# Side-chain swaps in a minibinder against a Corynebacterium TIR domain

The target was a TIR domain-containing protein from Corynebacterium sp. Its site was a largely helical surface bordered by loops, with histidines and a tryptophan lying between basic and acidic patches.

Target sequence: MTTTAYYSFHHKNDDHRVRLVHEIDTVTGQPLLEKQEWDRVKAGGNRAVKEWVDEKMSASDVVIVLVGGESAGRHWVGHEIEQAWEDGIPLLGVRIHGLAGAEGEVGEEGEDPFGRVDGVHGVPLFDPTQRDEHGEIDSAATLATLRERLPEWAGQGVIGA

Starting 63-residue binder: MKIRYTEEELRIILNALNELVDENPEAKKDYRVWRLGFAVFRQAKDDKLLDAAGAFFDKYYPQ

Predicted starting complex, target first:
Amino acid sequence: MTTTAYYSFHHKNDDHRVRLVHEIDTVTGQPLLEKQEWDRVKAGGNRAVKEWVDEKMSASDVVIVLVGGESAGRHWVGHEIEQAWEDGIPLLGVRIHGLAGAEGEVGEEGEDPFGRVDGVHGVPLFDPTQRDEHGEIDSAATLATLRERLPEWAGQGVIGA
Amino acid sequence: MKIRYTEEELRIILNALNELVDENPEAKKDYRVWRLGFAVFRQAKDDKLLDAAGAFFDKYYPQ
Repeated sequence: MTTTAYYSFHHKNDDHRVRLVHEIDTVTGQPLLEKQEWDRVKAGGNRAVKEWVDEKMSASDVVIVLVGGESAGRHWVGHEIEQAWEDGIPLLGVRIHGLAGAEGEVGEEGEDPFGRVDGVHGVPLFDPTQRDEHGEIDSAATLATLRERLPEWAGQGVIGA
Repeated sequence: MKIRYTEEELRIILNALNELVDENPEAKKDYRVWRLGFAVFRQAKDDKLLDAAGAFFDKYYPQ
């Protein structure tokens, strides 16, 4: 059985990087909804959005927060952290700023999103970032490391009290 | 969430949160304010209450 993950992420800033993660086939993420599909869910109102998130998260073995430069500031990421913690779903983070964005650019390292949530503690935040001999982020090596390590890391989530 | 509220308690909480933040905009920075709003959103059984909780987040914690 392949590990099933619920990925929590910043939709606008990290869309391309998240697609790279989702393509790693040793961990099965929730369906990534295109804007039109997400708009249809939202048209069903807050109940439909809540039910979609509840369904996907409860069906997952682990919640993985994909941490980019602005992930810690998003209230929806905080929402998903609290829900995983309250529901006893294993929780961990993975930094993705080293992955190439849509134009090949690397991102900035963001804040630890778990430190903002009172009562959440001990949640690992893994960093696949690799650097070349000049100290610059190597996005291809970063992705290769993530692909190799993600199934191992996915088994190390922490459960809330 | 380990604490479960009745539907009427959730309404009281949400009304109090809206009044607090309306009168004291800096209160939204207190994580406990956010967490109580989250509890209403998670536990509301009535669709109108759920929508009111969603509106609280849309108003004070925009994306």

All structures and outcomes came from computational prediction, and binding was never measured. Every swap was in the binder, and each variant was built on and compared with the reference, the best design up to that point.

## Alanine 44 to methionine, aspartate 47 to leucine, tyrosine 61 to leucine

The binder's Ala44 backbone and Asp47 side chain both engaged target Arg47, by a hydrogen bond and a salt bridge respectively. Its Tyr61 lay against target His75 and made a backbone hydrogen bond to it. The variant scored far below the reference and could not be docked reliably. Losing the salt bridge may have contributed, but no swap was tested separately.

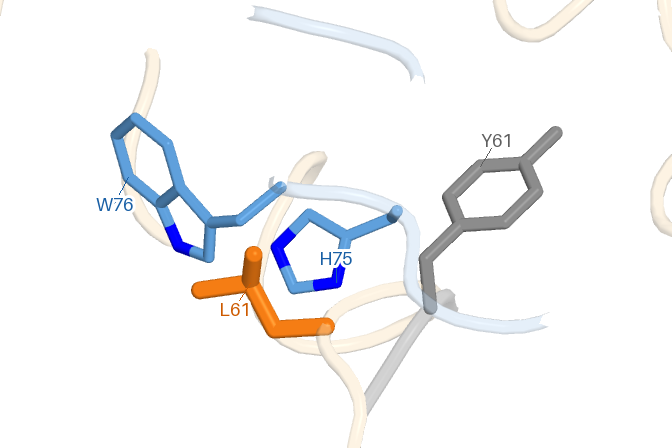
Tyrosine 61 to leucine near target His75 and Trp76, overlaid on the earlier pose, with the old side chain gray, the new one orange and target residues blue. Only one of the repeated predictions is pictured each time, with dashes for its possible hydrogen bonds; some don't hold up in repeat predictions, and the text doesn't count them.

## Tryptophan 34 to tyrosine, arginine 42 to tryptophan, leucine 50 to phenylalanine

On the binder's third helix, Trp34 rested on target Gly78, His79 and Glu82, while Arg42 paired with target Glu86 and Asp87. On the fourth, Leu50 touched target Asn46, Arg47 and Lys50. Predicted affinity decreased, and the placement was uncertain. Removing a positive charge from the acidic patch was one plausible cause.

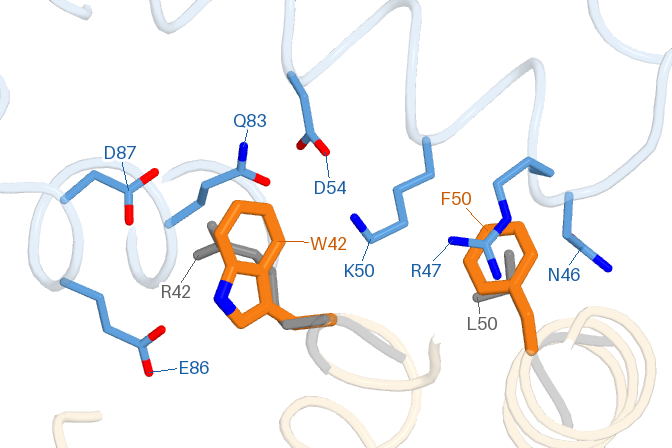
Arginine 42 to tryptophan and leucine 50 to phenylalanine, overlaid on the earlier pose near target Asn46, Arg47, Glu86 and Asp87.

## Lysine 29 to aspartate, phenylalanine 38 to tyrosine, leucine 50 to alanine

Binder Lys29, on the second helix, had no lasting target contact. Phe38, on the third, lay against target His79, Glu82 and Gln83, and Leu50 against target Asn46, Arg47 and Lys50. This variant scored far above the reference and replaced it.

The binder shifted. Its Tyr38 contacted target His75, Gly78 and His79, hydrogen-bonding to the backbone of the last two and to Glu82. The Ala50 backbone bonded to target Asn46, while Asp29 stayed clear. Binder Trp34 moved to target Gly73, and binder Lys2 gained salt bridges to target Glu82 and Glu86. The added hydroxyl and smaller residue 50 may together have allowed a better fit, though neither was isolated.

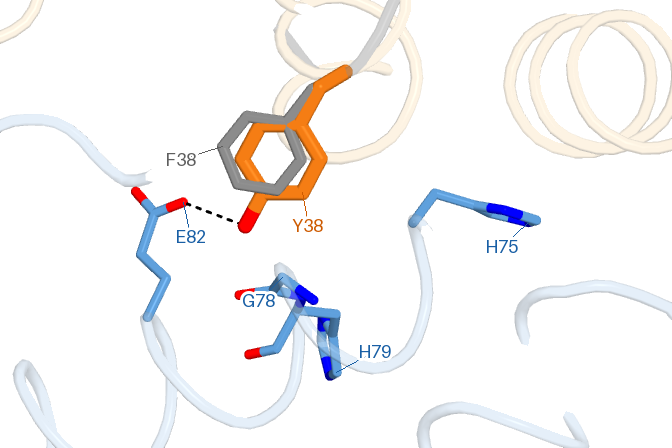
Phenylalanine 38 to tyrosine beside target His75, Gly78, His79 and Glu82, with the old binder overlaid on the new pose.

## Isoleucine 3 to proline

Ile3, in the binder's N-terminal loop, made no consistent target contact. The variant scored below the reference. Proline only grazed target Asp118, which did not explain the decrease.

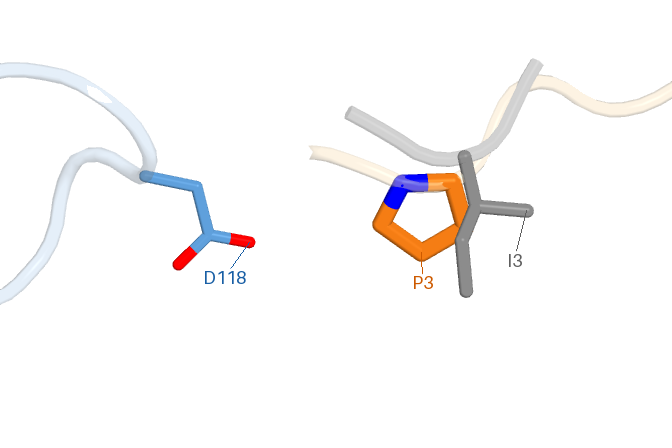
Isoleucine 3 to proline near target Asp118.

## Lysine 2 to arginine, phenylalanine 57 to tyrosine

Binder Lys2 formed salt bridges with target Glu82 and Glu86, and Phe57, on the fourth helix, leaned on target His75. Predicted affinity decreased sharply, and no dependable pose emerged. Charge and aromatic character had both been preserved, suggesting that exact shape mattered at one or both positions.

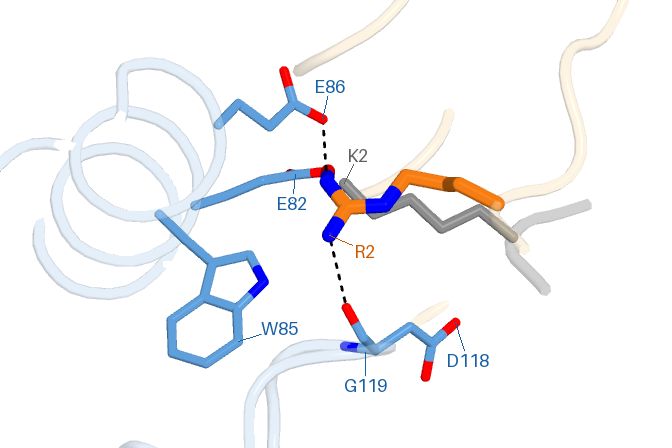
Lysine 2 to arginine near target Glu82, Trp85, Glu86 and Asp118.

## Arginine 4 to histidine, tyrosine 31 to phenylalanine, arginine 42 to lysine

Binder Arg4 had no stable contact, while Tyr31, on the third helix, touched target Arg116 and hydrogen-bonded to its backbone. Arg42 hydrogen-bonded to target His79 and Gln83 and paired with Glu82 and Glu86. The variant fell far below the reference in score.

His4 remained free, and Phe31 kept its contact without the hydrogen bond. Lys42 still bonded to target His79 but lost the Gln83 bond and both salt bridges. Its single amino group probably could not span as many partners as arginine's broad guanidinium.

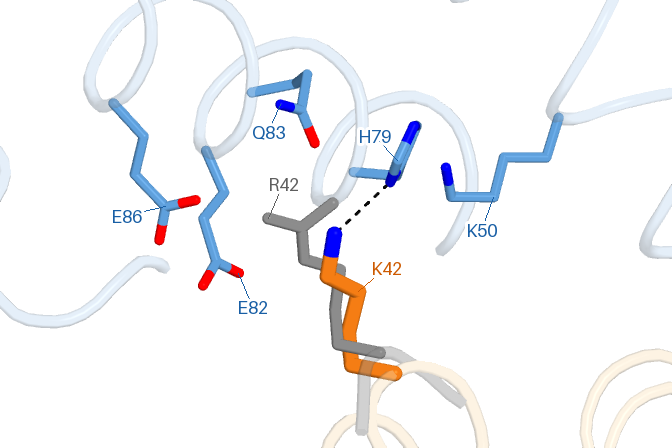
Arginine 42 to lysine among target His79, Glu82, Gln83 and Glu86.

## Phenylalanine 41 to leucine, arginine 42 to histidine, phenylalanine 57 to tryptophan

Binder Phe41 sat against target Lys50, His75, Trp76 and His79. Its neighbor Arg42 held the acidic patch, and Phe57 touched target His75. A large decrease in predicted affinity followed, leaving the pose unresolved. Lost ring contacts, lost charge or the bulk of tryptophan could each have contributed.

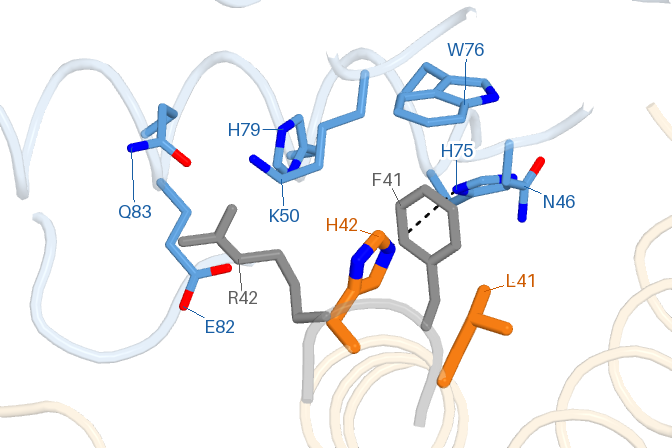
Phenylalanine 41 to leucine and arginine 42 to histidine near target His75, Trp76, His79 and Glu82.

## Phenylalanine 57 to tryptophan, aspartate 58 to isoleucine

Both binder residues faced target His75, with Phe57 resting on it and Asp58 only brushing it. The variant scored far below the reference and had no reliable placement. The larger ring may have fitted poorly, although the isoleucine could also have been responsible.

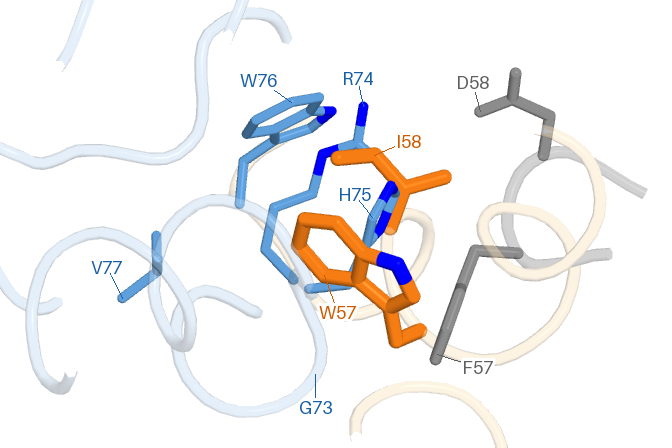
Phenylalanine 57 to tryptophan and aspartate 58 to isoleucine, overlaid on the earlier pose near target Arg74, His75 and Trp76.

## Glutamine 63 to methionine

The binder's C-terminal Gln63 hydrogen-bonded to target Lys12 and, through its backbone, to target His10 and Arg74. Predicted affinity decreased. Methionine merely lay against target Arg74, without those bonds, suggesting that the polar amide helped seat the tail against the target's loops.

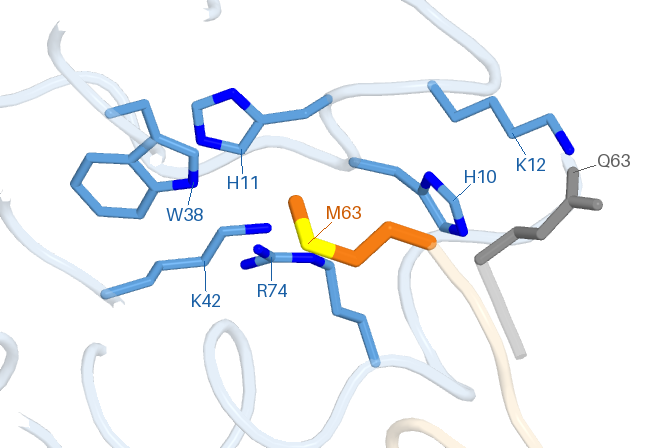
Glutamine 63 to methionine near target His10, His11, Lys12 and Arg74.

## Aspartate 51 to glutamate, tyrosine 61 to methionine

Asp51, on the binder's fourth helix, hydrogen-bonded to the backbone of target Asn46, and binder Tyr61 now only skimmed target Arg74. The score dropped far below the reference, and docking was inconclusive. Glutamate's extra length may have disrupted a short-range bond, but the two effects could not be separated.

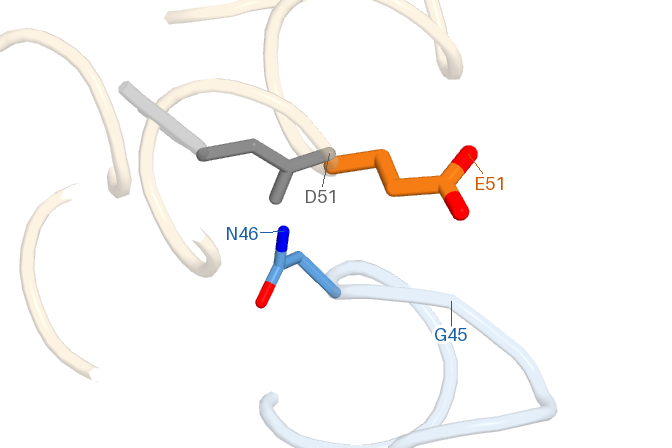
Aspartate 51 to glutamate beside target Gly45 and Asn46.

## Arginine 42 to lysine, aspartate 47 to arginine

Binder Arg42 paired with target Glu82 and Glu86, and binder Asp47 with target Arg47. Predicted affinity decreased steeply. Lysine again bonded to target His79 without forming either salt bridge, and the new arginine hydrogen-bonded to the backbone of target Gly44 instead of pairing with target Arg47. Charge pairing was thus lost at both patches, a likely cause of the decline.

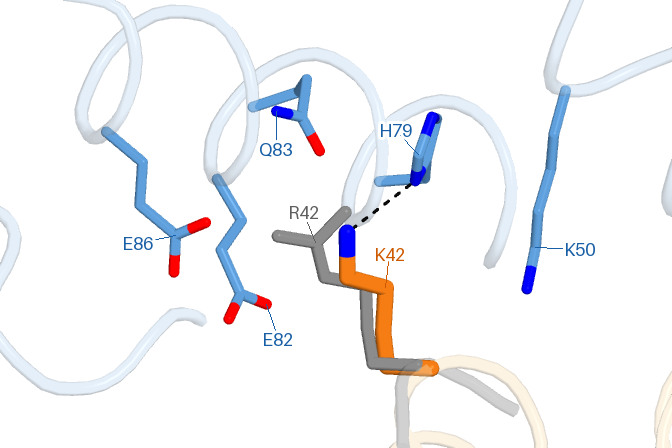
Arginine 42 to lysine near target His79, Glu82, Gln83 and Glu86.

## Lysine 2 to alanine, tyrosine 38 to glutamine, alanine 50 to phenylalanine

Binder Lys2 paired with target Glu82 and Glu86, Tyr38 bonded to target Gly78, His79 and Glu82, and the Ala50 backbone bonded to target Asn46. The variant scored far below the reference.

Ala2 lost contact, and Gln38 reached only target His75 and Gly78. Phe50 pressed on target Asn46, Arg47 and Lys50, while binder Phe41 lost its hold on that lysine. The added bulk may have displaced Phe41, compounding the lost polar bonds.

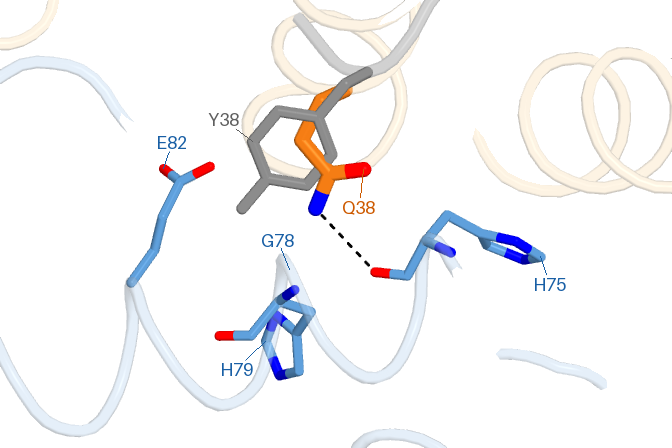
Tyrosine 38 to glutamine beside target His75, Gly78, His79 and Glu82.

## Arginine 42 to isoleucine

Binder Arg42 linked target His79, Glu82, Gln83 and Glu86. Replacing it alone produced a large decrease in predicted affinity. Isoleucine touched only target His79, and a new salt bridge from binder Asp58 to target Arg74 did not compensate. Together with the lysine variants, this suggested that the position needed arginine's reach and multiple hydrogen-bond donors as well as its charge.

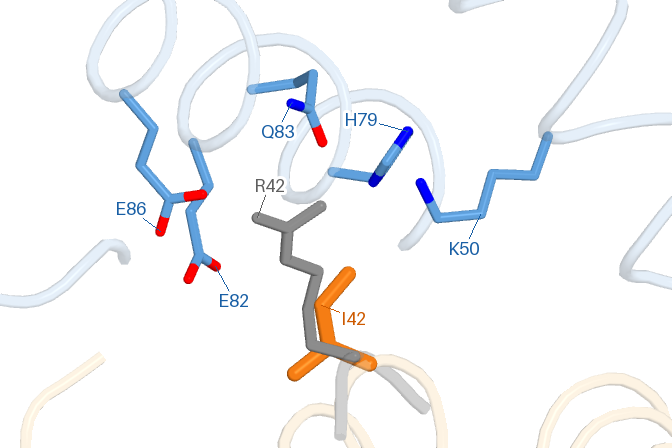
Arginine 42 to isoleucine near target His79, Glu82, Gln83 and Glu86.

## Tyrosine 31 to glutamate, alanine 44 to threonine

Binder Tyr31 lay against target Arg116 and bonded to its backbone, whereas Ala44, in a loop, no longer had a regular partner. The variant scored above the reference and was carried forward.

Glu31 kept the contact with target Arg116 despite approaching the like-charged target Glu111, and Thr44 made none. Binder Arg35 gained contact with target Arg116 and a hydrogen bond to the Gly115 backbone, and the binder's Pro62 backbone bonded to target His10. These indirect gains may have outweighed the repulsion, but could not be assigned to either swap.

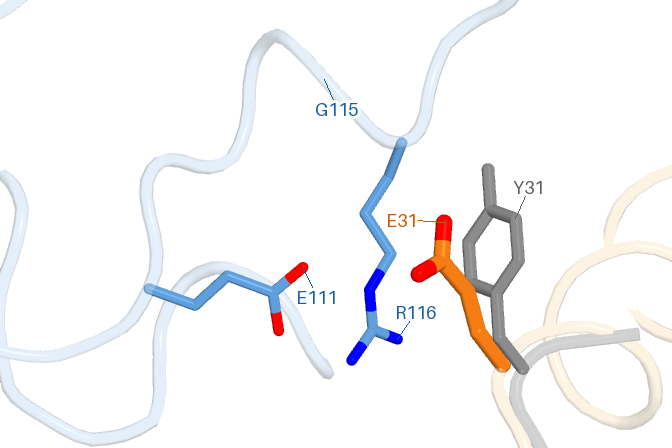
Tyrosine 31 to glutamate near target Glu111, Gly115 and Arg116.

## Lysine 2 to aspartate, tryptophan 34 to histidine

Binder Lys2 paired with target Glu82 and Glu86 and touched Asp118. Trp34 lay against target Gly73 and Arg116, hydrogen-bonding to the glycine's backbone. Predicted affinity decreased greatly, and no trustworthy pose was found. Aspartate would probably be repelled by the acidic patch, and histidine offered a smaller contact surface.

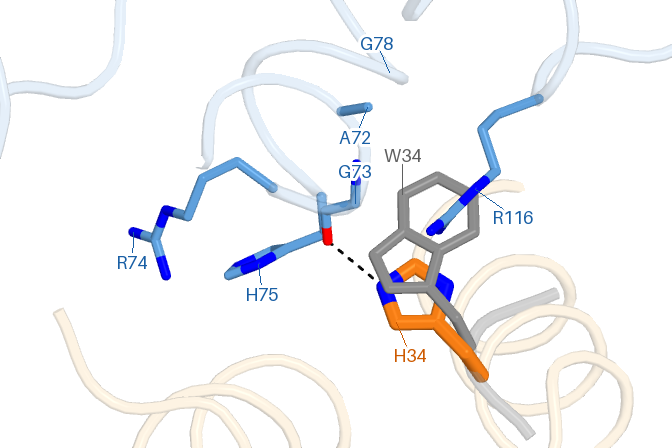
Tryptophan 34 to histidine near target Gly73, Arg74, His75 and Arg116.

## Glutamate 31 to valine, phenylalanine 41 to methionine, arginine 42 to lysine

Binder Glu31 touched target Arg116, Phe41 spanned target Lys50, His75, Trp76 and His79, and Arg42 held the acidic patch. The variant scored below the reference. Val31 stayed on target Arg116, but Met41 retained only target His75 and Trp76, and Lys42 only its bond to target His79. Binder Arg35 also lost a salt bridge to target Asp118. These losses apparently exceeded any relief from removing the like charge.

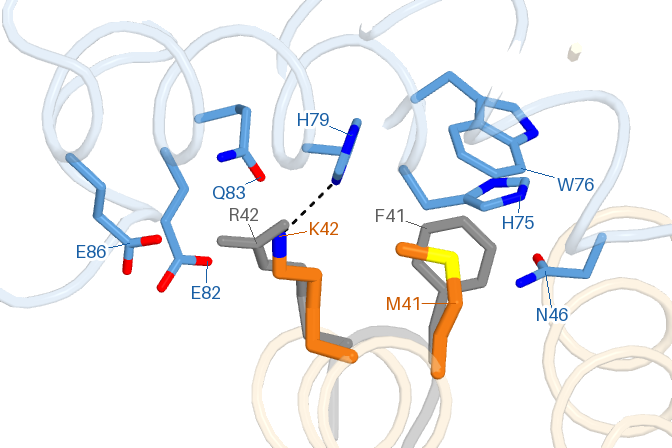
Phenylalanine 41 to methionine and arginine 42 to lysine near target His75, Trp76, His79 and Glu82.

## Isoleucine 3 to proline

Binder Ile3 still lacked a consistent contact in the reference, which now carried Glu31 and Thr44. Predicted affinity increased, and the variant became the reference. Proline again only grazed target Asp118. Binder Ala50 traded its hydrogen bond to target Asn46 for a packing contact, and binder Asp47 lost its packing against target Arg47. These changes did not explain why the same swap had scored below the earlier reference.

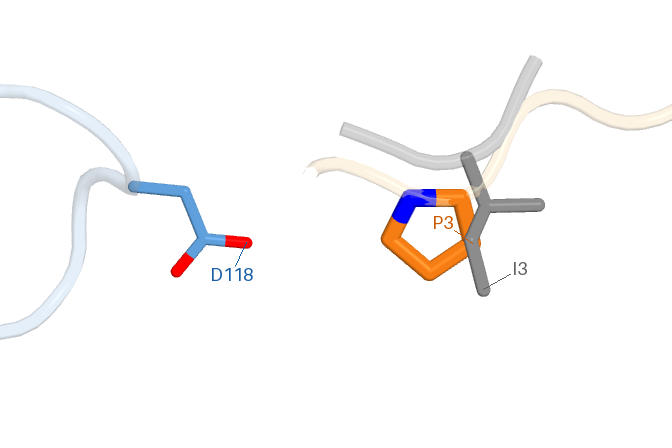
Isoleucine 3 to proline beside target Asp118.

## Phenylalanine 57 to isoleucine

The ring of binder Phe57 rested on target His75. This single swap scored far below the reference. Isoleucine still touched the histidine, but binder Phe41 lost target His79, and binder Glu31 and Arg35 no longer lay against target Arg116, despite some gains by binder Tyr38 and Asp47. Since the tyrosine and tryptophan variants had also scored lower, albeit with other swaps, phenylalanine's particular size and flat shape may have helped position the binder.

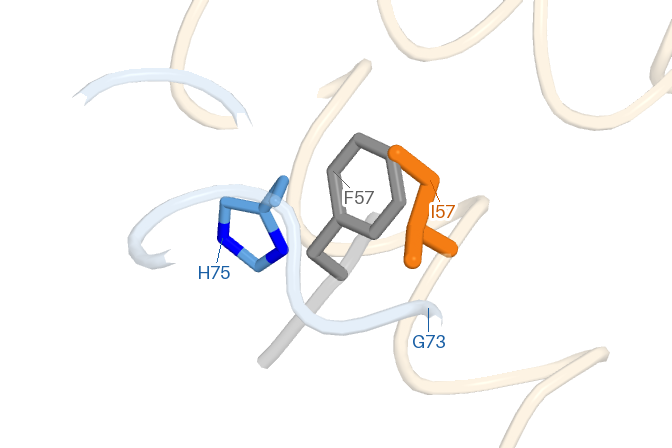
Phenylalanine 57 to isoleucine near target Gly73 and His75.

## The final design and the target's preferences

The best design carried Pro3, Asp29, Glu31, Tyr38, Thr44 and Ala50. It scored far above the starting binder, and its interface was predicted with confidence.

Final sequence: MKPRYTEEELRIILNALNELVDENPEAKDDERVWRLGYAVFRQTKDDKLADAAGAFFDKYYPQ

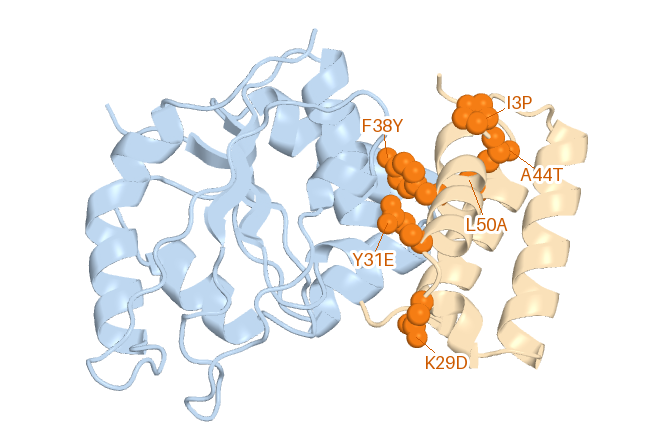
The final complex, with the target pale blue, the binder pale orange and side chains differing from the start shown as orange spheres.

The predictions favored an aromatic center on the binder: Tyr38 bonding to target Gly78, His79 and Glu82, Phe41 covering target His75, Trp76 and His79, Phe57 on target His75, and Trp34 against target Gly73 and Arg116. Around it they favored complementary charges, with binder Arg42 facing target Glu82 and Glu86, binder Lys2 facing target Glu82, binder Arg35 facing target Asp118, and binder Asp47 facing target Arg47. The preferred binder also had a small residue 50 and a short, polar Asp51 beside target Asn46, and a polar Gln63 against the target's loops.

Single swaps argued most directly against aliphatic replacements for binder Arg42, Phe57 and Gln63. Combined swaps suggested, less firmly, avoiding lysine at binder position 42, bulk at 50, larger rings at 57, and charge reversal at 2 or 47. Proline at position 3 was favored in only one of the two backgrounds tested.